Engineer: The starting design is an antibody Fv against the type I-E CRISPR-associated protein Cas6/Cse3/CasE from Pseudomonadota.

Target sequence: CCGIAISGGAPESKMLMPEQHLQRGTDYRFRLFANTTVTRSGKRYGLVSEDAQLAWLTRQGEKAGFSVQAALVISSDVLRARKEDMPISLQRACFEGRLRVTDASVLAHAMRRGIGPAKAFGFGLLSLAP

Starting Fv: VH: QVQLQESGPGLVAPSQSLSITCTVSGFSLSGSFINWVRQPPGKGLEWLGMIDDDGDTSYNSALKSRLSISKDNSKSQVFLKMNSLHTDDTARYYCAREFEITLDYWGQGTTLTVSS VL: DIVLTQSPASLSASVGETVTITCRASGNIYAALAWYQQKQGKSPQLLVYSASYLADGVPSRFSGSGSGTQYSLKINSLQPEDFGSYYCQHDDDDGYTFGGGTKLEIK

Predicted structure:
């Protein structure tokens, strides 16, 4: 969908010394390819509708130190894969838009660790541009 | 066309048990989550519990020892049972469909009065 | 366990006014908050989810906002059909919690 090169890390999400480039209150353009899920009673469920995926992104931003100013779901589909010999289905969405930094150090940590689950499949690397 | 309708006994004596049925139409129960919410007269909403698409349940911790939710997918019905009723359980009982973390469709509710 | 405290408990306002209802959480809920409207004698209806997203068919005079522990529902230019009770709701992995409600009455 997004076509991001996530096997070795996304270029924009690996900013040198992110805290030097991130300032509270500053807007950045962003792209994020993520596994959009909710957990209910210990089980994970994919969020399929674009409205639910955008709402998910807002919740992630609150945890990751950014506020979504504008966003679009540019693609959404299901990746079918295997984990520990079990078939799995991973709902995924590619987001583009603008975000505002609300906590620069938290955001820097979130960019290094990835946003959302399934990071072993290369999801969750946030890319920023001025 | 999504519809939920609750039916129950209306009046029950204290210490007895409640059984309320939620009948659904316009969607598949086997792929859906159903929540139960109650509202005492003149008071706010209280979440009771839910049953997911696989039949697994989760309950309000304060009421868990008295609640049981089950379903019959072939009849499109969800069942709420509550034991050891007291007058404080007098309320309107709703079932509601959960879709992507929201309670998007609610039944009309059915009133339960617990009185001797 | 998250506790939601709504304020005010009741509010009187005239048609055309703008009102704001608040919901305070006992801990950070990261925008996991919804608003429901319940008109007299009717079932609740979803208005807002994830703090700021309007449900389908909800008029744009409703808006939700907030972050952390403080959330608000704003109703611009009240209409006669807006009077009733409003509830905030938090969701987590194990279930839902409702606030105590705010009753909005015509002045």

How does it sit?

Analyst: All structures and binding outcomes here are computed predictions, not measurements. Numbering runs sequentially along each chain, with HC and LC marking the binder's heavy and light chains.

The Fv covers a hairpin, a loop and a helix. On the hairpin, target K43 forms salt bridges with HC D52, D54 and D56, while target R40 pairs with HC E98 and lies against HC F33 and LC Y96. HC E100 hydrogen-bonds to the loop at target V48 and S49. LC Y30, Y49, S50 and Y53 line the helix, from target L54 to K63.

Engineer: Where does the HC D54Y/E98D variant land relative to the start, our first reference?

Analyst: Below it in predicted binding. In CDR-H2, Y54 gives up the salt bridge to target K43. In CDR-H3, the shorter D98 still pairs with target R40, but HC F33 stops packing on that arginine, and LC D91 loses its salt bridge to target R59. Either substitution could be responsible.

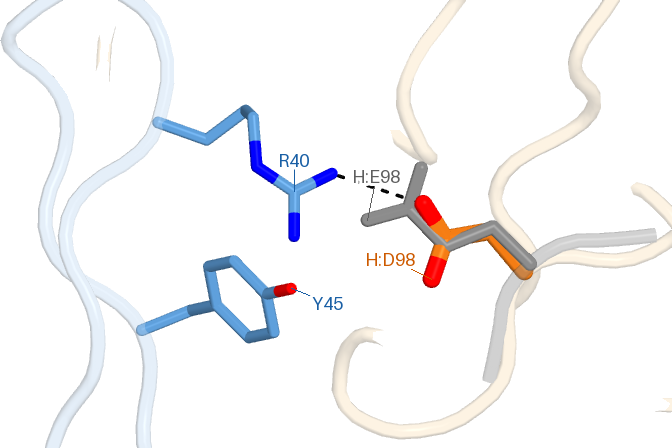
HC E98D with target R40 and Y45, the old side chain in gray, the new one in orange and the target residues in blue. Here and below, any dashes link polar atoms that lie close in one sampled model; some don't hold up in repeat predictions, and the text doesn't count them.

Engineer: If HC D52T/LC S50L were made, would it lose grip?

Analyst: Yes, its predicted grip loosens sharply, and no reliable bound structure emerges. Threonine lacks the charge HC D52 offers target K43, and leucine cannot make the hydrogen bond from LC S50 in CDR-L2 to target R59. Either loss might matter.

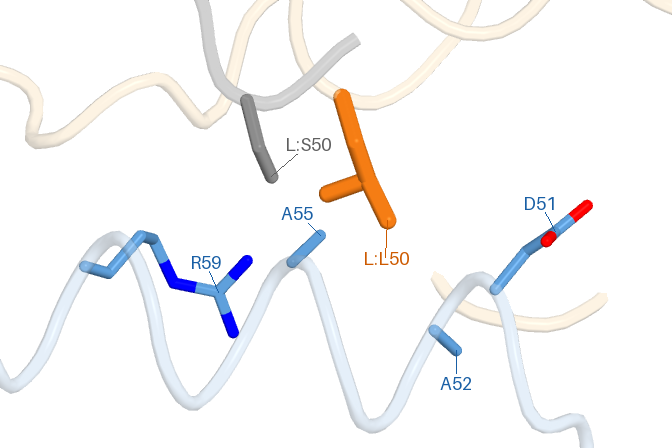
LC S50L with target D51, A52, A55 and R59.

Engineer: Does HC S58N/LC S50Y make the binder stick better?

Analyst: No, predicted binding is far worse, with no dependable placement. HC S58 only grazes target S41, whereas LC S50 sits against target A55. A tyrosine there may crowd the helix, though this pair cannot establish that.

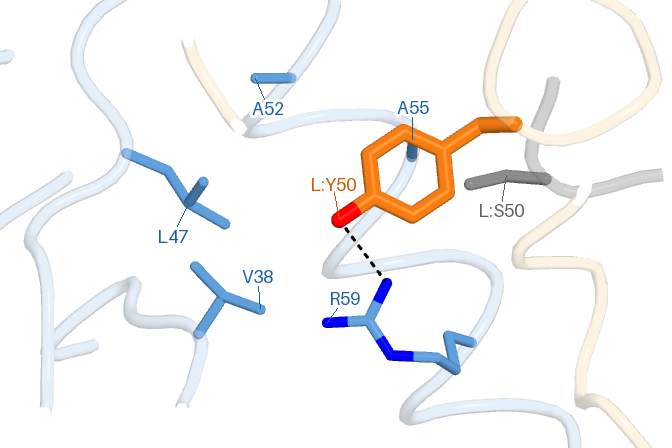
LC S50Y with target V38, L47, A52, A55 and R59.

Engineer: Tell me plainly whether LC Y53F helps or harms.

Analyst: It helps predicted binding and becomes the reference. This CDR-L2 tyrosine hydrogen-bonds to target T58 and the backbone of L54. Phenylalanine gives those bonds up but still packs on target L54, A55 and T58, suggesting that the ring is what this patch needs. Elsewhere, LC D92 and D93 gain hydrogen bonds to the hairpin, which may contribute, while LC D91 loses its salt bridge to target R59.

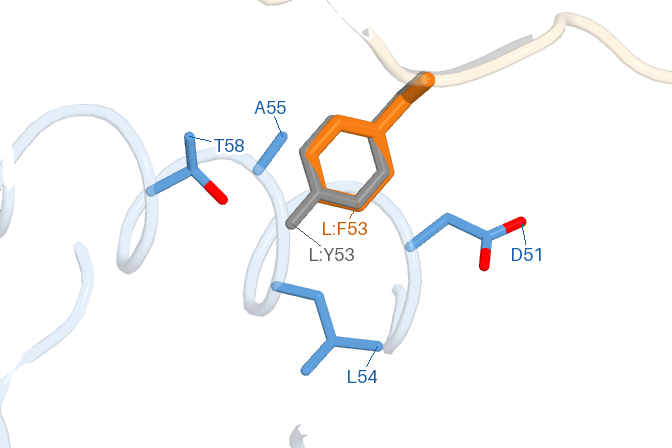
LC Y53F with target D51, L54, A55 and T58.

Engineer: Were the binder to carry HC M50S/LC Y30D, how would it fare?

Analyst: Likely far worse than the reference, with no trustworthy complex predicted. HC M50 only brushes target R40 and S41, while LC Y30 in CDR-L1 rests on target E62 and K63. Aspartate removes the ring and puts negative charge near E62, a plausible penalty, although shrinking HC M50 could also hurt.

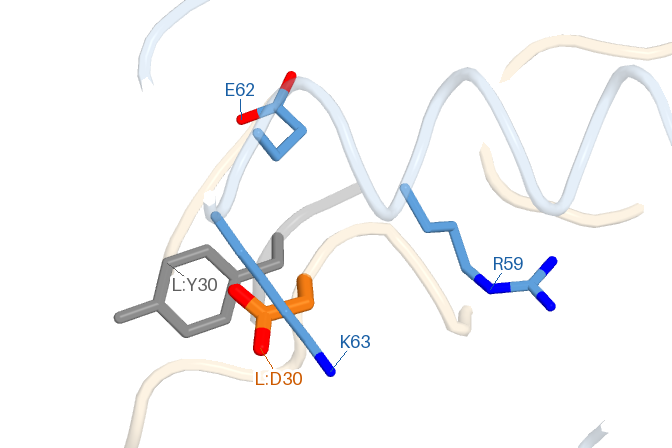
LC Y30D with target R59, E62 and K63.

Engineer: Where does HC D54G land?

Analyst: On par with the reference in predicted binding, so we keep D54. Glycine loses the salt bridge to target K43 and makes no lasting contact. That bridge seems dispensable, perhaps because HC D52 and D56 already serve the same lysine.

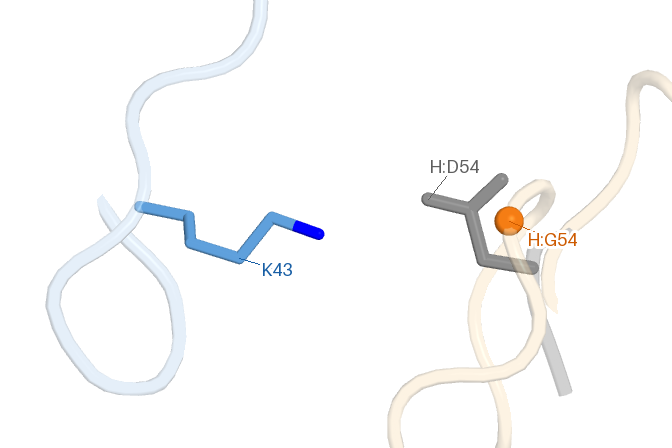
HC D54G with target K43.

Engineer: Would HC D53P/LC G95S lose grip?

Analyst: No, its predicted grip tightens, and both substitutions join LC Y53F in the reference. The contacts don't explain why. Before and after, HC position 53 only skims target Y45, and LC position 95 only skims target R40. Proline and the replacement of glycine both restrict a backbone, so CDR-H2 or CDR-L3 may be steadier, but neither substitution can take the credit alone.

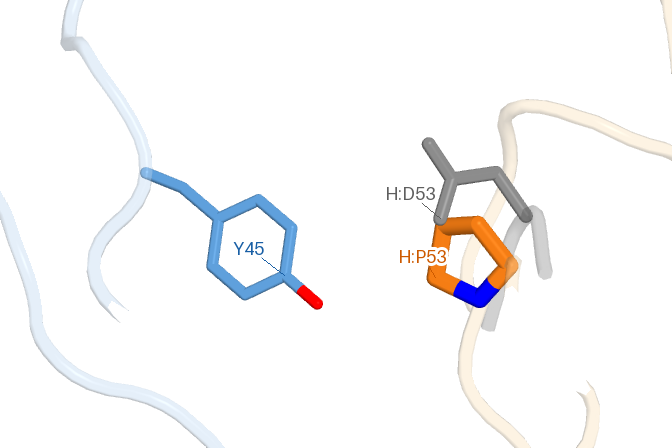
HC D53P with target Y45.

Engineer: Does HC D56T/LC Y30A improve binding?

Analyst: No, it is predicted to weaken it. HC T56 holds target K43 by a hydrogen bond in place of a salt bridge. LC A30 still touches target E62 and K63, but offers far less surface than a ring. Either change could be costly, and a new backbone hydrogen bond from LC G68 to target E62 does not make up for it.

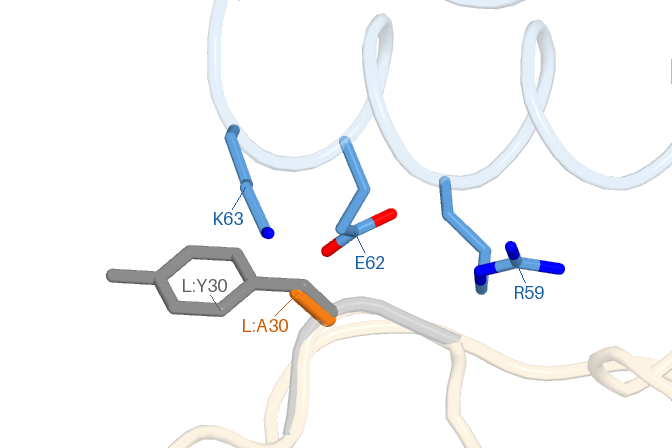
LC Y30A with target R59, E62 and K63.

Engineer: Does LC S50F help or harm?

Analyst: It harms predicted binding. Phenylalanine packs on target A52 and A55 but loses serine's hydrogen bond to R59. Its neighbors shift too: LC Y49 leaves target A55 for D51, and LC F53 comes off target L54 and T58. I infer that bulk here disturbs the fit along the helix, which also agrees with the leucine and tyrosine variants.

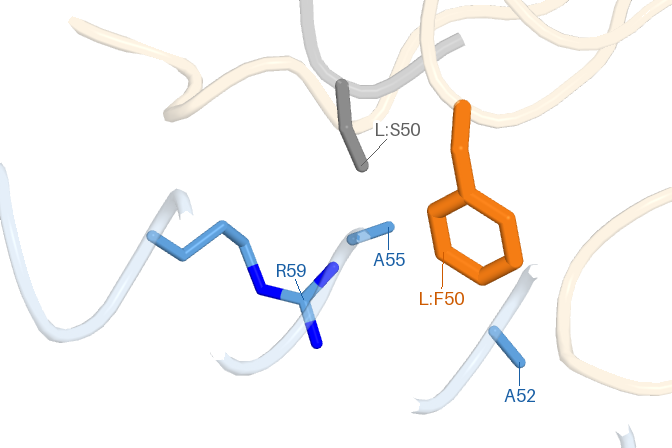
LC S50F with target A52, A55 and R59.

Engineer: How would a binder carrying HC D52V/LC Y49R fare?

Analyst: Far worse than the reference, by prediction. HC V52 cannot form the salt bridge to target K43. At framework position LC 49, tyrosine lies against target A55, whereas arginine hardly reaches A52 or A55. The hairpin and the helix each lose a contact, and I cannot apportion the damage.

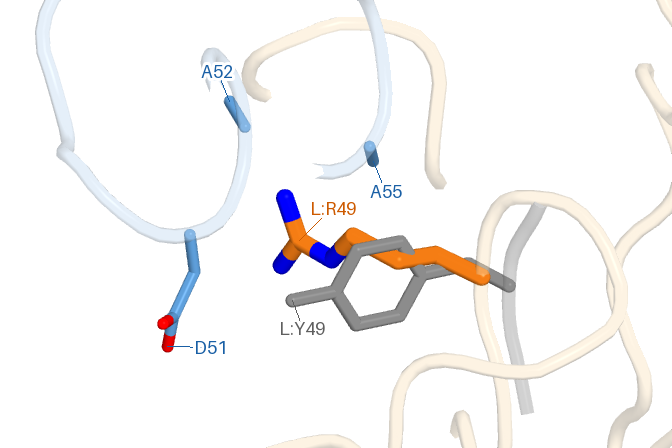
LC Y49R with target D51, A52 and A55.

Engineer: Where does LC D56V/D93S land?

Analyst: Level with the reference in predicted binding, so neither substitution is kept. Valine removes a like charge near target D51 but finds no steady contact. In CDR-L3, S93 loses aspartate's side-chain hydrogen bonds to the backbone of target S41 and G42, yet keeps its own backbone bonds to R40 and S41 and packs on T39. The changes may be minor, or may cancel.

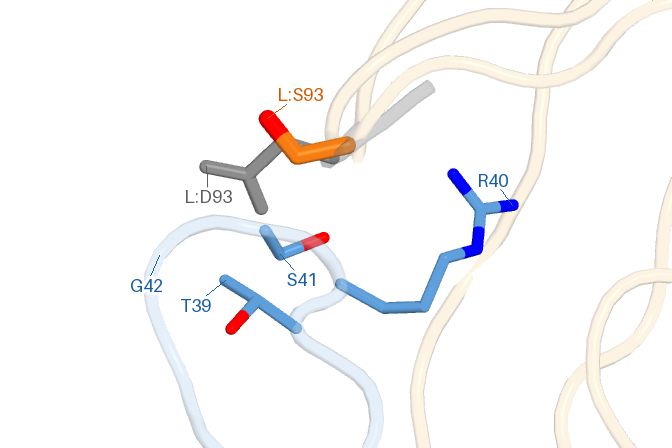
LC D93S with target T39, R40, S41 and G42.

Engineer: Would HC D54N/LC D93E lose grip?

Analyst: No, its predicted grip stays about the same, and the reference stands. HC N54 gives up the salt bridge to target K43, as glycine does. LC E93 behaves like serine, packing on target T39 and keeping the backbone bonds to R40 and S41. LC position 93 seems to work mainly through its backbone.

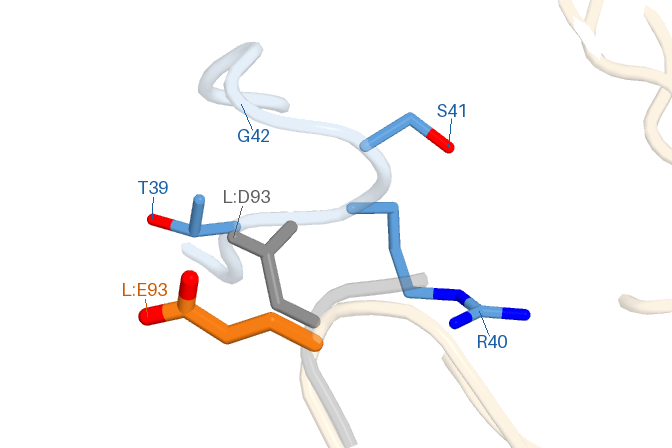
LC D93E with target T39, R40, S41 and G42.

Engineer: Does HC E100F/I101D make it stick better?

Analyst: No, predicted binding falls steeply, leaving no credible docked structure. In CDR-H3, E100 packs on target L47 and A52 and hydrogen-bonds to S49 and the backbone of V48 and S49, bonds a phenyl ring cannot make. Aspartate at HC 101 replaces a hydrophobic partner for target V38 with a charge. Both look like poor matches, but their effects are not separated.

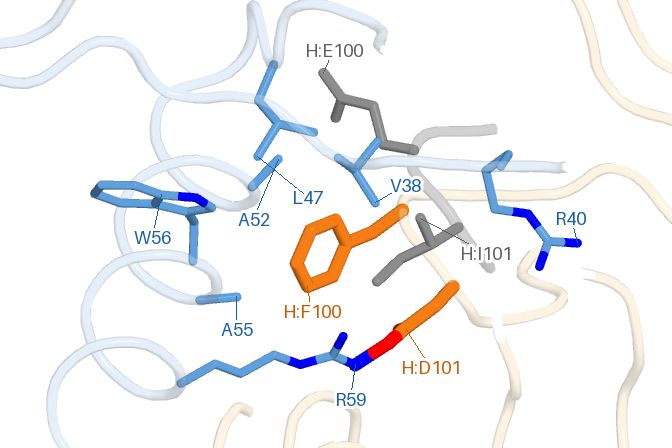
HC E100F/I101D with target V38, R40, L47, A52, A55, W56 and R59.

Engineer: Plainly, does LC F53Q/D94I help or harm?

Analyst: It harms predicted binding badly, and the Fv finds no convincing position. Flexible, polar glutamine replaces the ring on target L54, A55 and T58. LC D94 has only slight contact with target R40 and S41, so I suspect the lost ring, though isoleucine could also upset CDR-L3.

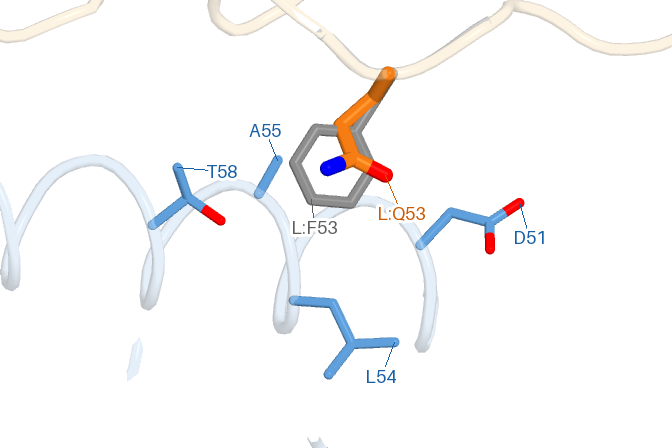
LC F53Q with target D51, L54, A55 and T58.

Engineer: Were it to carry HC S58N/LC D94N, how would it fare?

Analyst: Likely on par with the reference, which stays as it is. HC N58 and D52 gain hydrogen bonds to target S41, without a net predicted benefit, while LC N94 remains marginal to R40 and S41. Since HC S58N is tolerated here, LC S50Y is the likelier culprit in their earlier pairing.

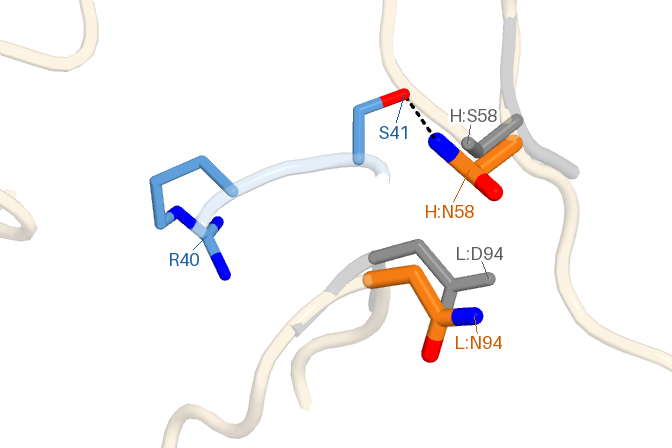
LC D94N and HC S58N with target R40 and S41.

Engineer: Where does LC Y30F land?

Analyst: About even in predicted binding, so tyrosine stays. Phenylalanine packs on target E62 and K63 just as tyrosine does. The hydroxyl appears unnecessary, and the ring probably does the work against these long side chains.

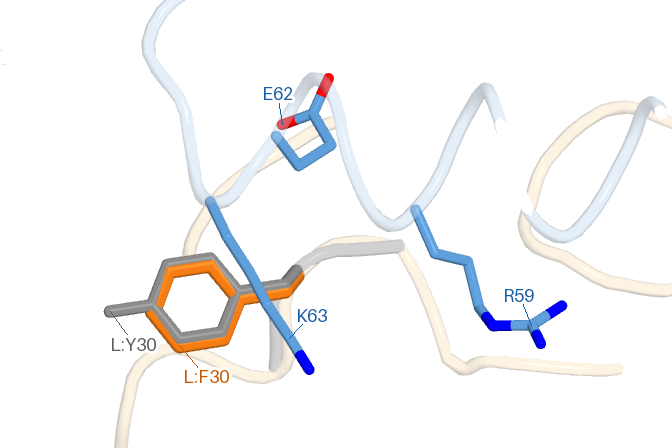
LC Y30F with target R59, E62 and K63.

Engineer: Would HC I101M/LC Y30R lose grip?

Analyst: Yes, its predicted grip loosens greatly. HC M101 still packs on target V38 and also reaches R40. LC R30 still lies on target E62 and K63, without forming a salt bridge, and LC S50 stops packing on target R59. These modest shifts don't explain so large a drop. Repulsion between LC R30 and target K63 or R59 is possible, as is a poorer fit for methionine.

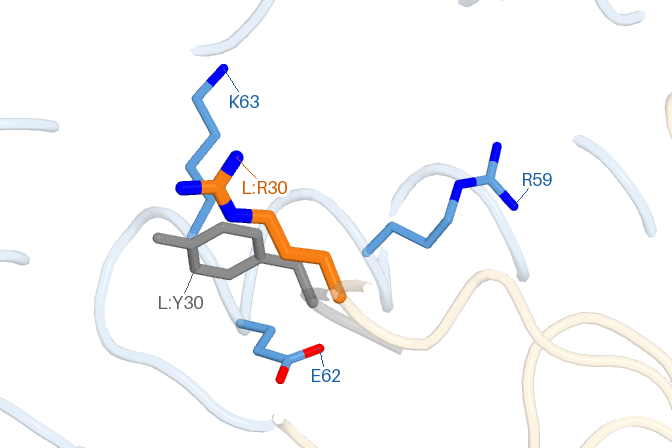
LC Y30R with target R59, E62 and K63.

Engineer: Which design is best overall?

Analyst: The one carrying HC D53P/LC Y53F/LC G95S. It is predicted to bind far better than the start, and its interface is modelled with confidence.

Final Fv: VH: QVQLQESGPGLVAPSQSLSITCTVSGFSLSGSFINWVRQPPGKGLEWLGMIDPDGDTSYNSALKSRLSISKDNSKSQVFLKMNSLHTDDTARYYCAREFEITLDYWGQGTTLTVSS VL: DIVLTQSPASLSASVGETVTITCRASGNIYAALAWYQQKQGKSPQLLVYSASFLADGVPSRFSGSGSGTQYSLKINSLQPEDFGSYYCQHDDDDSYTFGGGTKLEIK

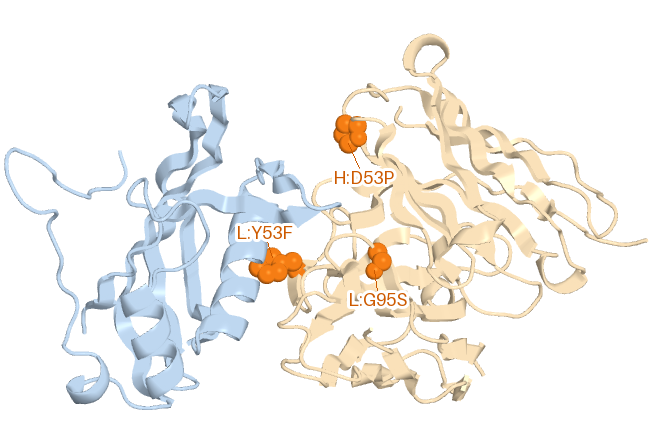
The whole final complex, with the target in pale blue, the binder in pale orange and the side chains that differ from the start as orange spheres.

Engineer: What does this target want from a binder?

Analyst: On the helix, the predictions favor phenylalanine at LC 53 against target L54, A55 and T58, a small serine at LC 50 for target R59, and an aromatic ring at LC 30 over target E62 and K63.

On the hairpin and loop, they favor keeping acids at HC 52 and 56 for target K43, at HC 98 for R40, and at HC 100 for V48 and S49. They also favor keeping HC I101 on target V38 and LC Y49 on target A55. The evidence for these positions comes from paired substitutions, as does that for HC P53 with LC S95. HC 54 can do without its charge, and LC 93 accepts serine or glutamate.

The predictions argue against bulk at LC 50 and, less certainly, against removing the rings along the helix or putting charge at LC 30 or HC 101.